User: A tryptophan on a helix marks the binding site of my target, an HPr-rel-A system PqqD family peptide chaperone from Actinomycetota, or possibly one domain of it.

Target: MDERHPETPERSGEVWVRRETERVAVYVPATGQLHALNASALAIWELCDGMTTIDEMIRAVAELTDAGLEQAERDVVRTLDELAERGLVER

Starting nanobody: DVQLVESGGGLVNPGGSLRLSCAASGRTFSRRVMGWFRQAPGKEREFVVAITPYYLTFDAVSLEGRFTISRDNAKNTVYLQINSLRPEDTAVYYCASARGRISRGLLLPAGYDYWGQGTLVTVSS

A model of the two together, with the target as the first chain:
């Protein structure tokens, strides 16, 4: 059957992760950049294990937030684009 | 195998705070989801909070954010900070451990494969 998003993104490179009060900070030693992830971005980033399809991420987000699948799809796709732009995932 | 030992339970006054600890054995602590559940007399074990290897946290909405989980991977220890204690928080509190893929199953006891013996928290009235 047809999967709409069969890709399996993977977190990029070596990073250091620290819990802050409201967010999780992801530090990239290779570039010296620090990224703060909110809960939704962190959840999606953590799911990027190279073995979870984007369709599976969409379903997980929809279930955990009680959101509809269309809203979850928009949120996951947007977040993955942002993470990829920052160099935190590879698609 | 993972072995989990809770501590820090006791008798507290309403409005007070308490910090529970869960010491974990085993080499894989930093890669596991850690959670806290509780069981009041005559009730089923219910989800309280959990924390993932990358520090994502989940908490039960009904508990209104009064329960905060944290982890110290260097000490193989997870903590539960309980604030604004109420008599209905009286329960045995259990630490639990699961393999770490984020899913709704982490909100249920069946999602966890290792459990501690529990520590009793009693909130007086």
């Amino acid at each position: 059957m047809d999967e709409r998003h069969p890709e399996t993104p993977e977190r990029s490179g070596e990073v250091w992760v620290r819990r802050e009060t409201e967010r999780v900070a992801v530090y990239v030693p290779a570039t010296g950049q620090l990224h703060a992830l909110n809960a939704s971005a962190l959840a999606i980033w953590e799911l990027c294990d190279g073995m979870t399809t984007i369709d599976e991420m969409i379903r997980a987000v929809a279930e955990l937030t009680d959101a509809g699948l269309e809203q979850a799809e928009r949120d996951v796709v947007r977040t993955l684009d942002e993470l990829a732009e920052r160099g935190l995932v590879e698609r | 195998d993972v072995q989990l030992v809770e501590s820090g339970g006791g008798l507290v006054n309403p409005g007070g705070s308490l910090r529970l600890s869960c010491a974990a054995s085993g080499r894989t602590f930093s890669r596991r989801v850690m959670g806290w559940f509780r069981q009041a007399p005559g009730k089923e074990r219910e989800f309280v909070v959990a924390i993932t290897p990358y520090y994502l946290t989940f908490d039960a909405v009904s508990l209104e954010g009064r329960f905060t989980i944290s982890r110290d991977n260097a000490k193989n220890t997870v903590y539960l900070q309980i604030n604004s204690l109420r008599p209905e928080d009286t329960a045995v509190y259990y630490c639990a451990s699961a393999r770490g893929r984020i899913s709704r199953g982490l909100l249920l006891p069946a999602g966890y494969d290792y459990w501690g013996q529990g520590t009793l928290v009693t909130v007086s009235s």

Model: That is Trp45, next to Glu46, and the nanobody approaches with CDR2 and CDR3. Every structure and outcome here is a model's prediction, not a measurement. Numbering runs sequentially along each chain, without an antibody scheme. Edited residues are the binder's, and the residues they touch are the target's. Each round is compared with the working design, the best so far.

User: In CDR2, Thr57 grazes Arg19; in CDR3, Ile102 rests on Ala43 and Glu46. How do T57I and I102L affect recognition?

Model: Predicted recognition suffers. Ile57 settles against Arg19, while Leu102 trades Glu46 for Leu47. Leucine's different branching may suit this helix less well.

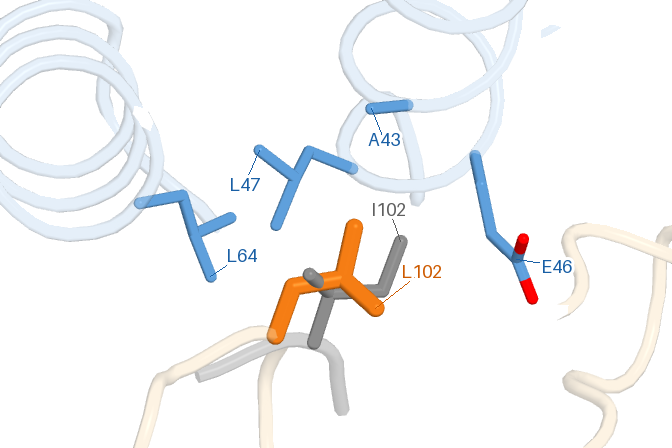
I102L near Ala43, Glu46 and Leu47, with the old side chain gray, the new orange and target residues blue. The close-ups each come from a single predicted structure, whose polar contacts are dashed; only those that persist from model to model count as bonds in the text.

User: Gly100 has no steady target contact. Is G100R worth it?

Model: Probably: a gain in binding is predicted, and the edit stays. Arg100 has no steady partner either, so contacts don't explain it.

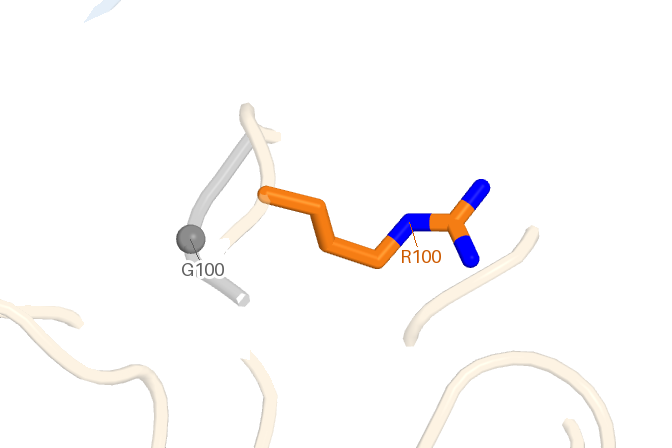
G100R, with no target residue close enough to draw.

User: Tyr55 lies on Val17 and Arg19, with a backbone hydrogen bond to Arg19; Gly105 has no steady contact. What would you expect from Y55L with G105R?

Model: Expect stronger binding, so both carry forward. Leu55 keeps those contacts and adds Arg18, while Arg105 finds no partner. Leucine may fit this strand better, though neither edit is isolated.

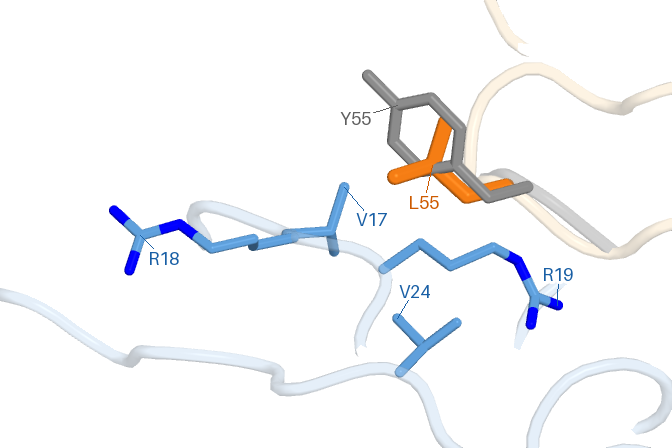
Y55L beside Val17, Arg18 and Arg19.

User: Leu56 nestles against Ala39, Leu42 and Ala43, and Arg104 against Glu63. Do L56F and R104Y make a better binder?

Model: No, a far poorer one is predicted, with no reliable binding position. Phenylalanine may crowd that hydrophobic patch, or removing the positive charge near Glu63 may hurt.

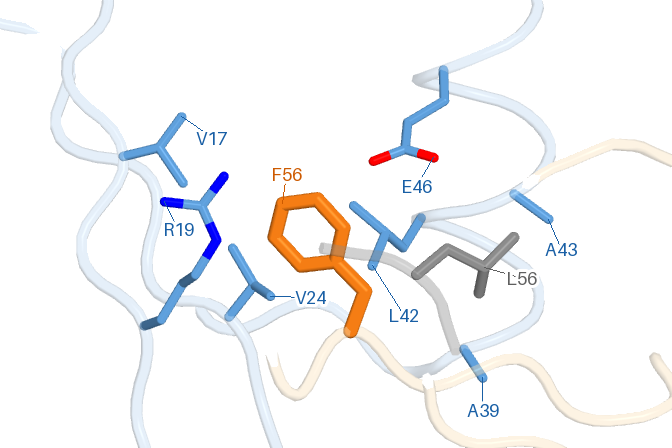
L56F near Ala39, Leu42 and Ala43.

User: Pro53 brushes Glu46. Arg101 touches Leu47, hydrogen-bonds to the target's Thr52 and forms a salt bridge with Glu56. Do P53T and R101S gain or lose affinity?

Model: Predicted affinity drops sharply. Thr53 adds a backbone hydrogen bond with Glu46, but Ser101 holds nothing, and the binder's Arg100 nears the similarly charged Arg11. Serine is probably too short to replace arginine.

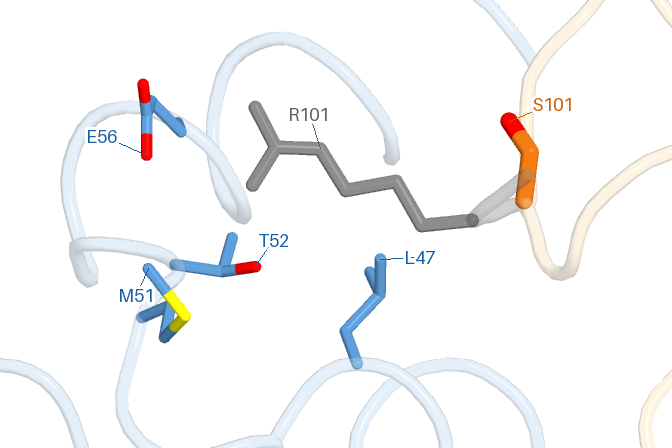
R101S near the target's Leu47, Thr52 and Glu56.

User: Tyr54 contacts Arg11, Val17, Trp45 and Glu46, with a backbone hydrogen bond to the last. Leu55 lines Val17 through Arg19. Is binding worse or better with Y54I and L55V?

Model: Much worse in the prediction, which finds no convincing placement. Two smaller side chains, both branched near the backbone, may leave gaps.

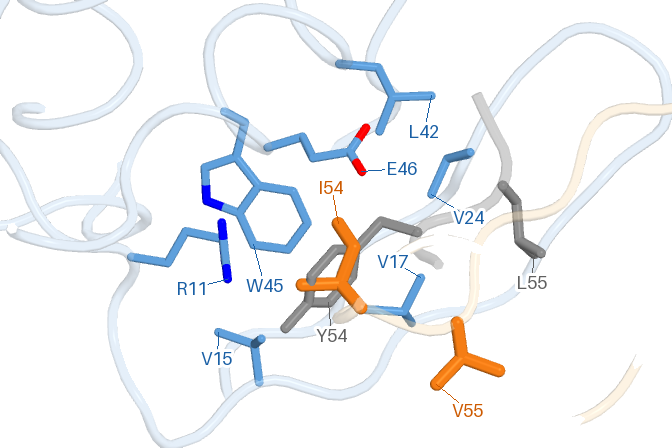
Y54I and L55V near Val17, Trp45 and Glu46.

User: Tyr54 spans those four residues, and Thr57 now leans on Arg19. What do Y54L and T57N do to recognition?

Model: Modelled recognition suffers badly. Leu54 loses Val17, Asn57 only skims Arg19, and the binder's Arg101 packs less against the target's Thr52. Leucine probably covers too little of the ring's space.

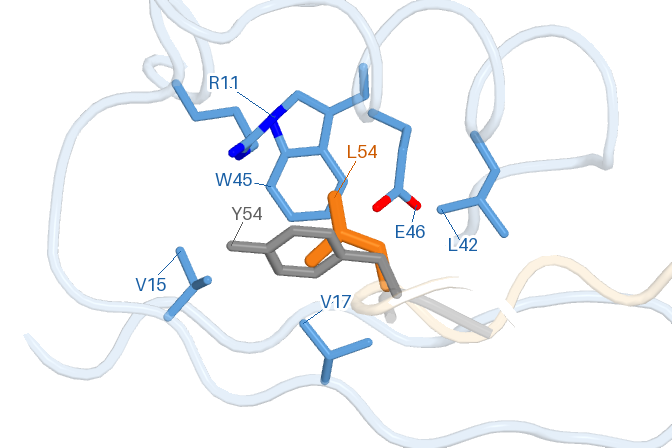
Y54L among Arg11, Val17, Trp45 and Glu46.

User: The binder's Thr52 touches and hydrogen-bonds to Glu46, which Tyr54 also contacts. Are T52S and Y54S worth trying?

Model: Probably not; binding is predicted to fall steeply, with no dependable arrangement. Serines keep the hydroxyls but shed carbon surface, suggesting that hydroxyls alone are insufficient.

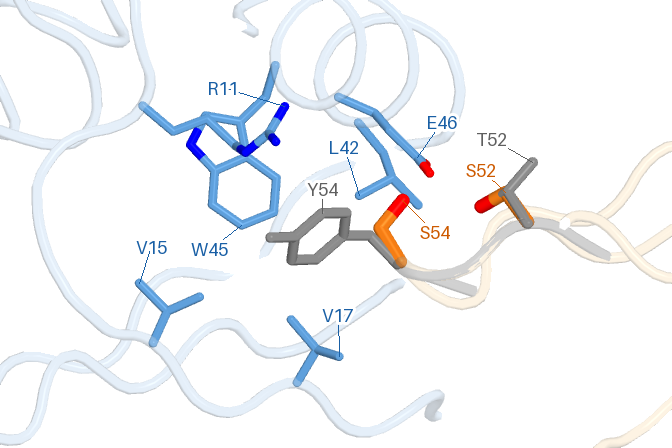
Y54S and T52S, overlaid on the earlier pose, near Trp45 and Glu46.

User: Leu55 holds the Arg19 strand, and Arg101 bridges to Glu56. What should I expect from L55W with R101Y?

Model: Expect much weaker binding. Trp55 touches Arg19 and Val24 but loses the backbone bond. Tyr101 contacts Leu47 and bonds to Ala43's backbone, while the binder's Ile102 leaves Glu46. These new contacts apparently cannot repay the lost bond and salt bridge.

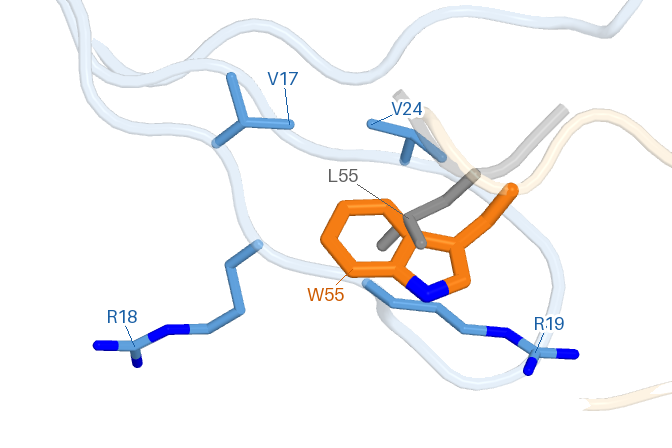
L55W beside Val17, Arg19 and Val24.

User: Leu55 touches Val17, Arg18 and Arg19. Does L55D alone make a better binder?

Model: No, it is predicted to be far poorer, without a credible docked position. Despite the arginines, this spot seems to want nonpolar packing, and shielding a carboxylate from water is costly.

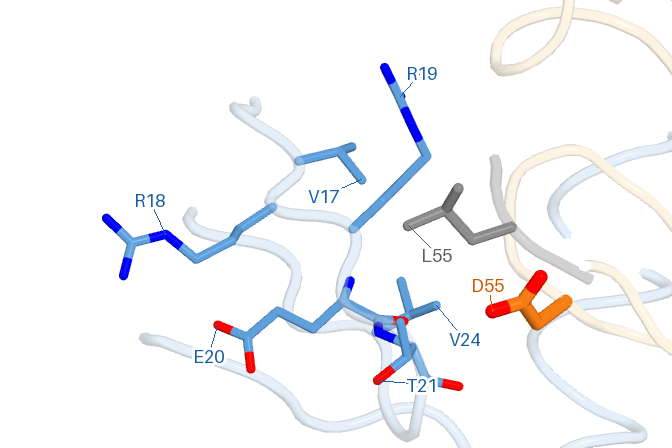
L55D beside Val17, Arg18 and Arg19.

User: Tyr54 sits against Trp45, and Leu56 against Ala39, Leu42 and Ala43. Does affinity rise or fall with Y54Q and L56Y?

Model: Computed affinity falls heavily, and the placement becomes uncertain. Glutamine lacks the ring's broad surface, and tyrosine may overfill the neighbouring patch; either could be responsible.

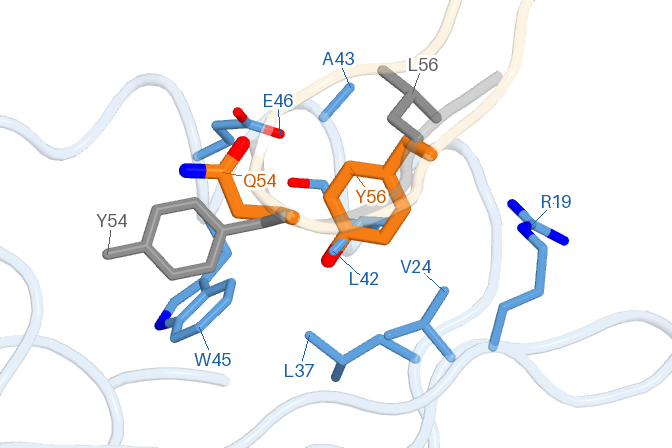
L56Y and Y54Q, overlaid on the earlier pose, near Leu42, Ala43 and Trp45.

User: Thr57 contacts Arg19, and Phe58 contacts Leu64. Worse or better with T57I and F58L?

Model: Better, as modelled, and both join the working design. Ile57 stays on Arg19, Leu58 leaves Leu64, and the binder's Thr52 packs less on Glu46. The contacts don't explain the gain, though isoleucine may suit Arg19's hydrocarbon stem. This hints that I102L caused the first round's loss.

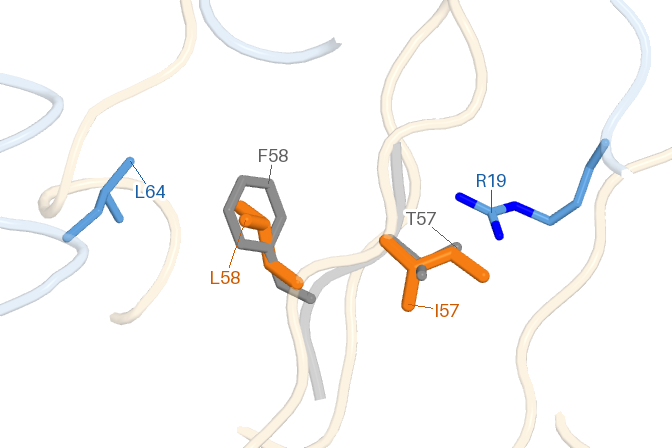
T57I and F58L with Arg19 and Leu64.

User: Arg101 engages the target's Leu47, Thr52 and Glu56. How does R101D affect recognition?

Model: Predicted recognition suffers greatly. Asp101 has no steady contact; elsewhere on the binder, Ile102 loses Ala43 and Arg100 moves against Glu46, close to Arg11. A short acid cannot bridge to Glu56 and probably repels it.

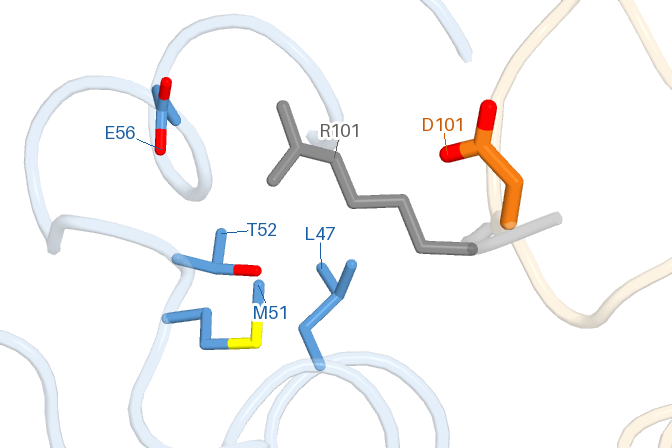
R101D near the target's Leu47, Thr52 and Glu56.

User: Tyr54 reaches from Arg11 to Glu46, and Ile102 covers Ala43, Glu46 and Leu47. Is Y54L with I102M worthwhile?

Model: Probably not; a large loss of binding is predicted. Leu54 drops Arg11 and Val17, and Met102 swaps Ala43 for Leu64. The binder's Arg101 loses its hydrogen bond and salt bridge, which a new bridge from its Arg100 to Glu46 apparently cannot offset.

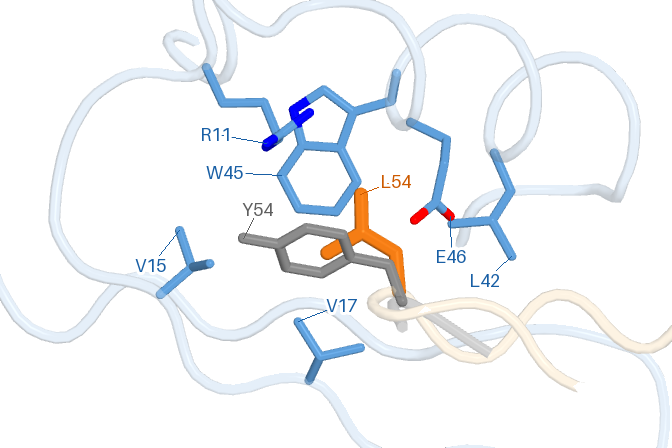
Y54L among Arg11, Val17, Trp45 and Glu46.

User: Tyr54 rests on Trp45, and Arg101 pairs with Glu56. What would you expect from Y54W and R101K?

Model: Expect far weaker binding. The binder shifts, Trp54 loses Arg11, and Lys101 makes no steady contact. Keeping a ring and a charge seems insufficient, so exact shape may matter.

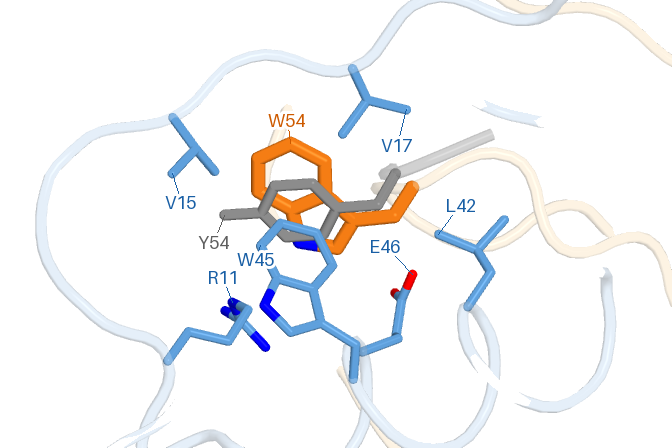
Y54W among Arg11, Val17, Trp45 and Glu46.

User: Ile102 lies on Ala43, Glu46 and Leu47, and Arg104 on Glu63. Is the I102L and R104L version a better binder?

Model: No, it is modelled as much poorer. Both leucines reach Leu64, but Leu102 abandons Glu46, and Leu104 brings no charge to Glu63. The binder's Tyr54 bonds to Arg11 yet loses Val17. Extra hydrophobic contact at Leu64 seems poor compensation.

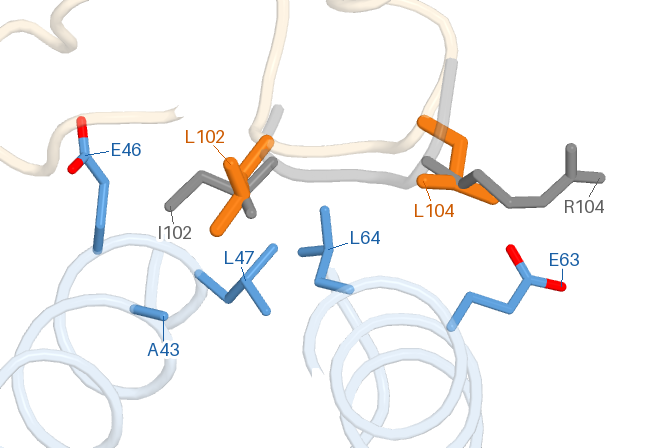
I102L and R104L near Glu46, Glu63 and Leu64.

User: Tyr54 has its four partners, and Ile57 touches Arg19. Do Y54L and I57W gain or lose affinity?

Model: They lose substantially in predicted affinity. Trp57 keeps Arg19, but Leu54 retains only Trp45 and Glu46. The binder's Arg100 again bridges to Glu46 while its Arg101 releases Glu56, suggesting that a CDR2 change can unsettle CDR3.

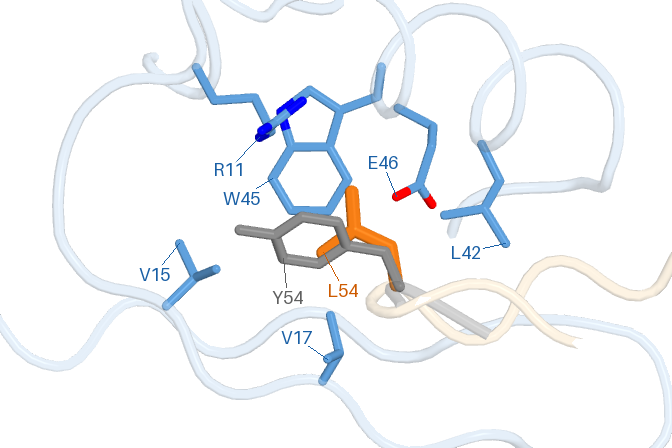
Y54L among Arg11, Val17, Trp45 and Glu46.

User: Arg104 leans on Glu63, and Leu107 just reaches Leu64. Is binding worse or better with R104D and L107M?

Model: Far worse, by prediction, with no trustworthy binding geometry. Repulsion between aspartate and Glu63 is plausible, though methionine's share is unknown.

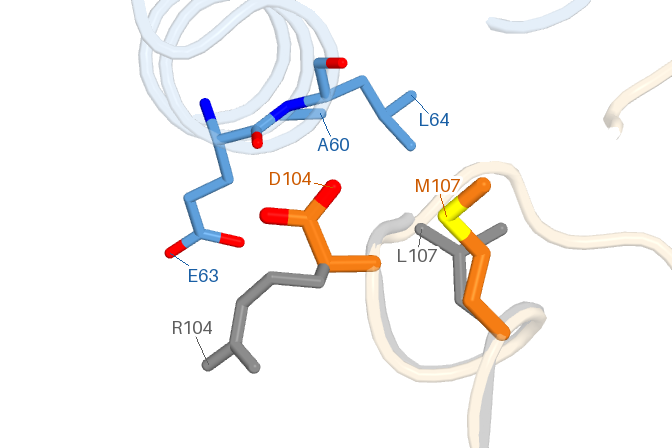
R104D and L107M, overlaid on the earlier pose, near Glu63 and Leu64.

User: Arg100 has no steady partner, and Ile102 sits on Ala43, Glu46 and Leu47. What do R100G and I102L do to recognition?

Model: Predicted recognition suffers. Gly100 stays out of contact, and Leu102 again exchanges Glu46 for Leu64. Despite new hydrogen bonds elsewhere, undoing an earlier gain and changing the branching may both cost something.

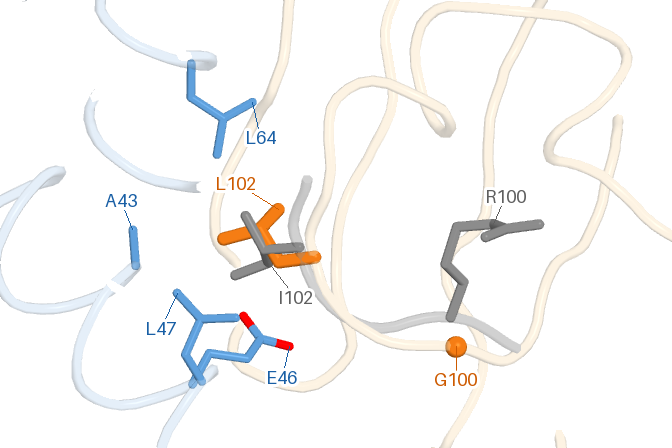
I102L and R100G, with Ala43, Glu46, Leu47 and Leu64.

User: Which design is best overall, and what does this target want?

Model: The best carries Y55L, T57I, F58L, G100R and G105R. It is predicted to bind far better than the start, with a confidently modelled interface.

Final nanobody: DVQLVESGGGLVNPGGSLRLSCAASGRTFSRRVMGWFRQAPGKEREFVVAITPYLLILDAVSLEGRFTISRDNAKNTVYLQINSLRPEDTAVYYCASARRRISRRLLLPAGYDYWGQGTLVTVSS

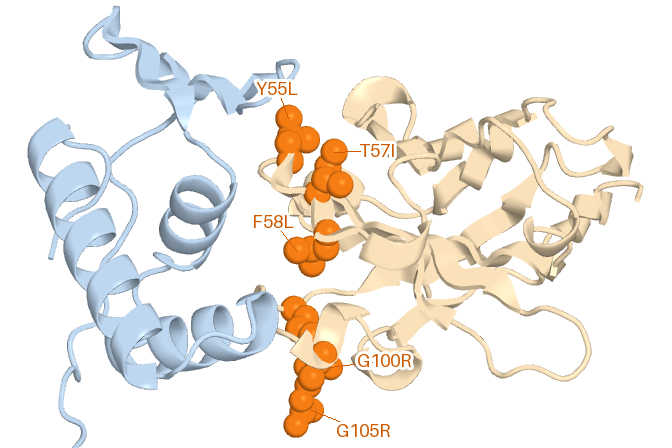
The final complex, target pale blue and binder pale orange, with changed side chains as orange spheres.

In CDR2, the predictions favor Thr52 bonding to Glu46, Tyr54 spanning Arg11, Val17, Trp45 and Glu46, Leu55 and Ile57 along the Arg19 strand, and a compact Leu56 on Ala39, Leu42 and Ala43. In CDR3, they favor Arg101 reaching the target's Thr52 and Glu56, Ile102 on the Glu46 helix, and Arg104 beside Glu63. The binder's Arg100 also helps, for reasons the contacts leave open.

The clearest things to avoid are aspartates at binder positions 55 and 101, each tested alone. Paired edits also argue, less directly, against replacing Tyr54, Arg101, Ile102 or Arg104, even conservatively, and against aromatic rings at binder position 56.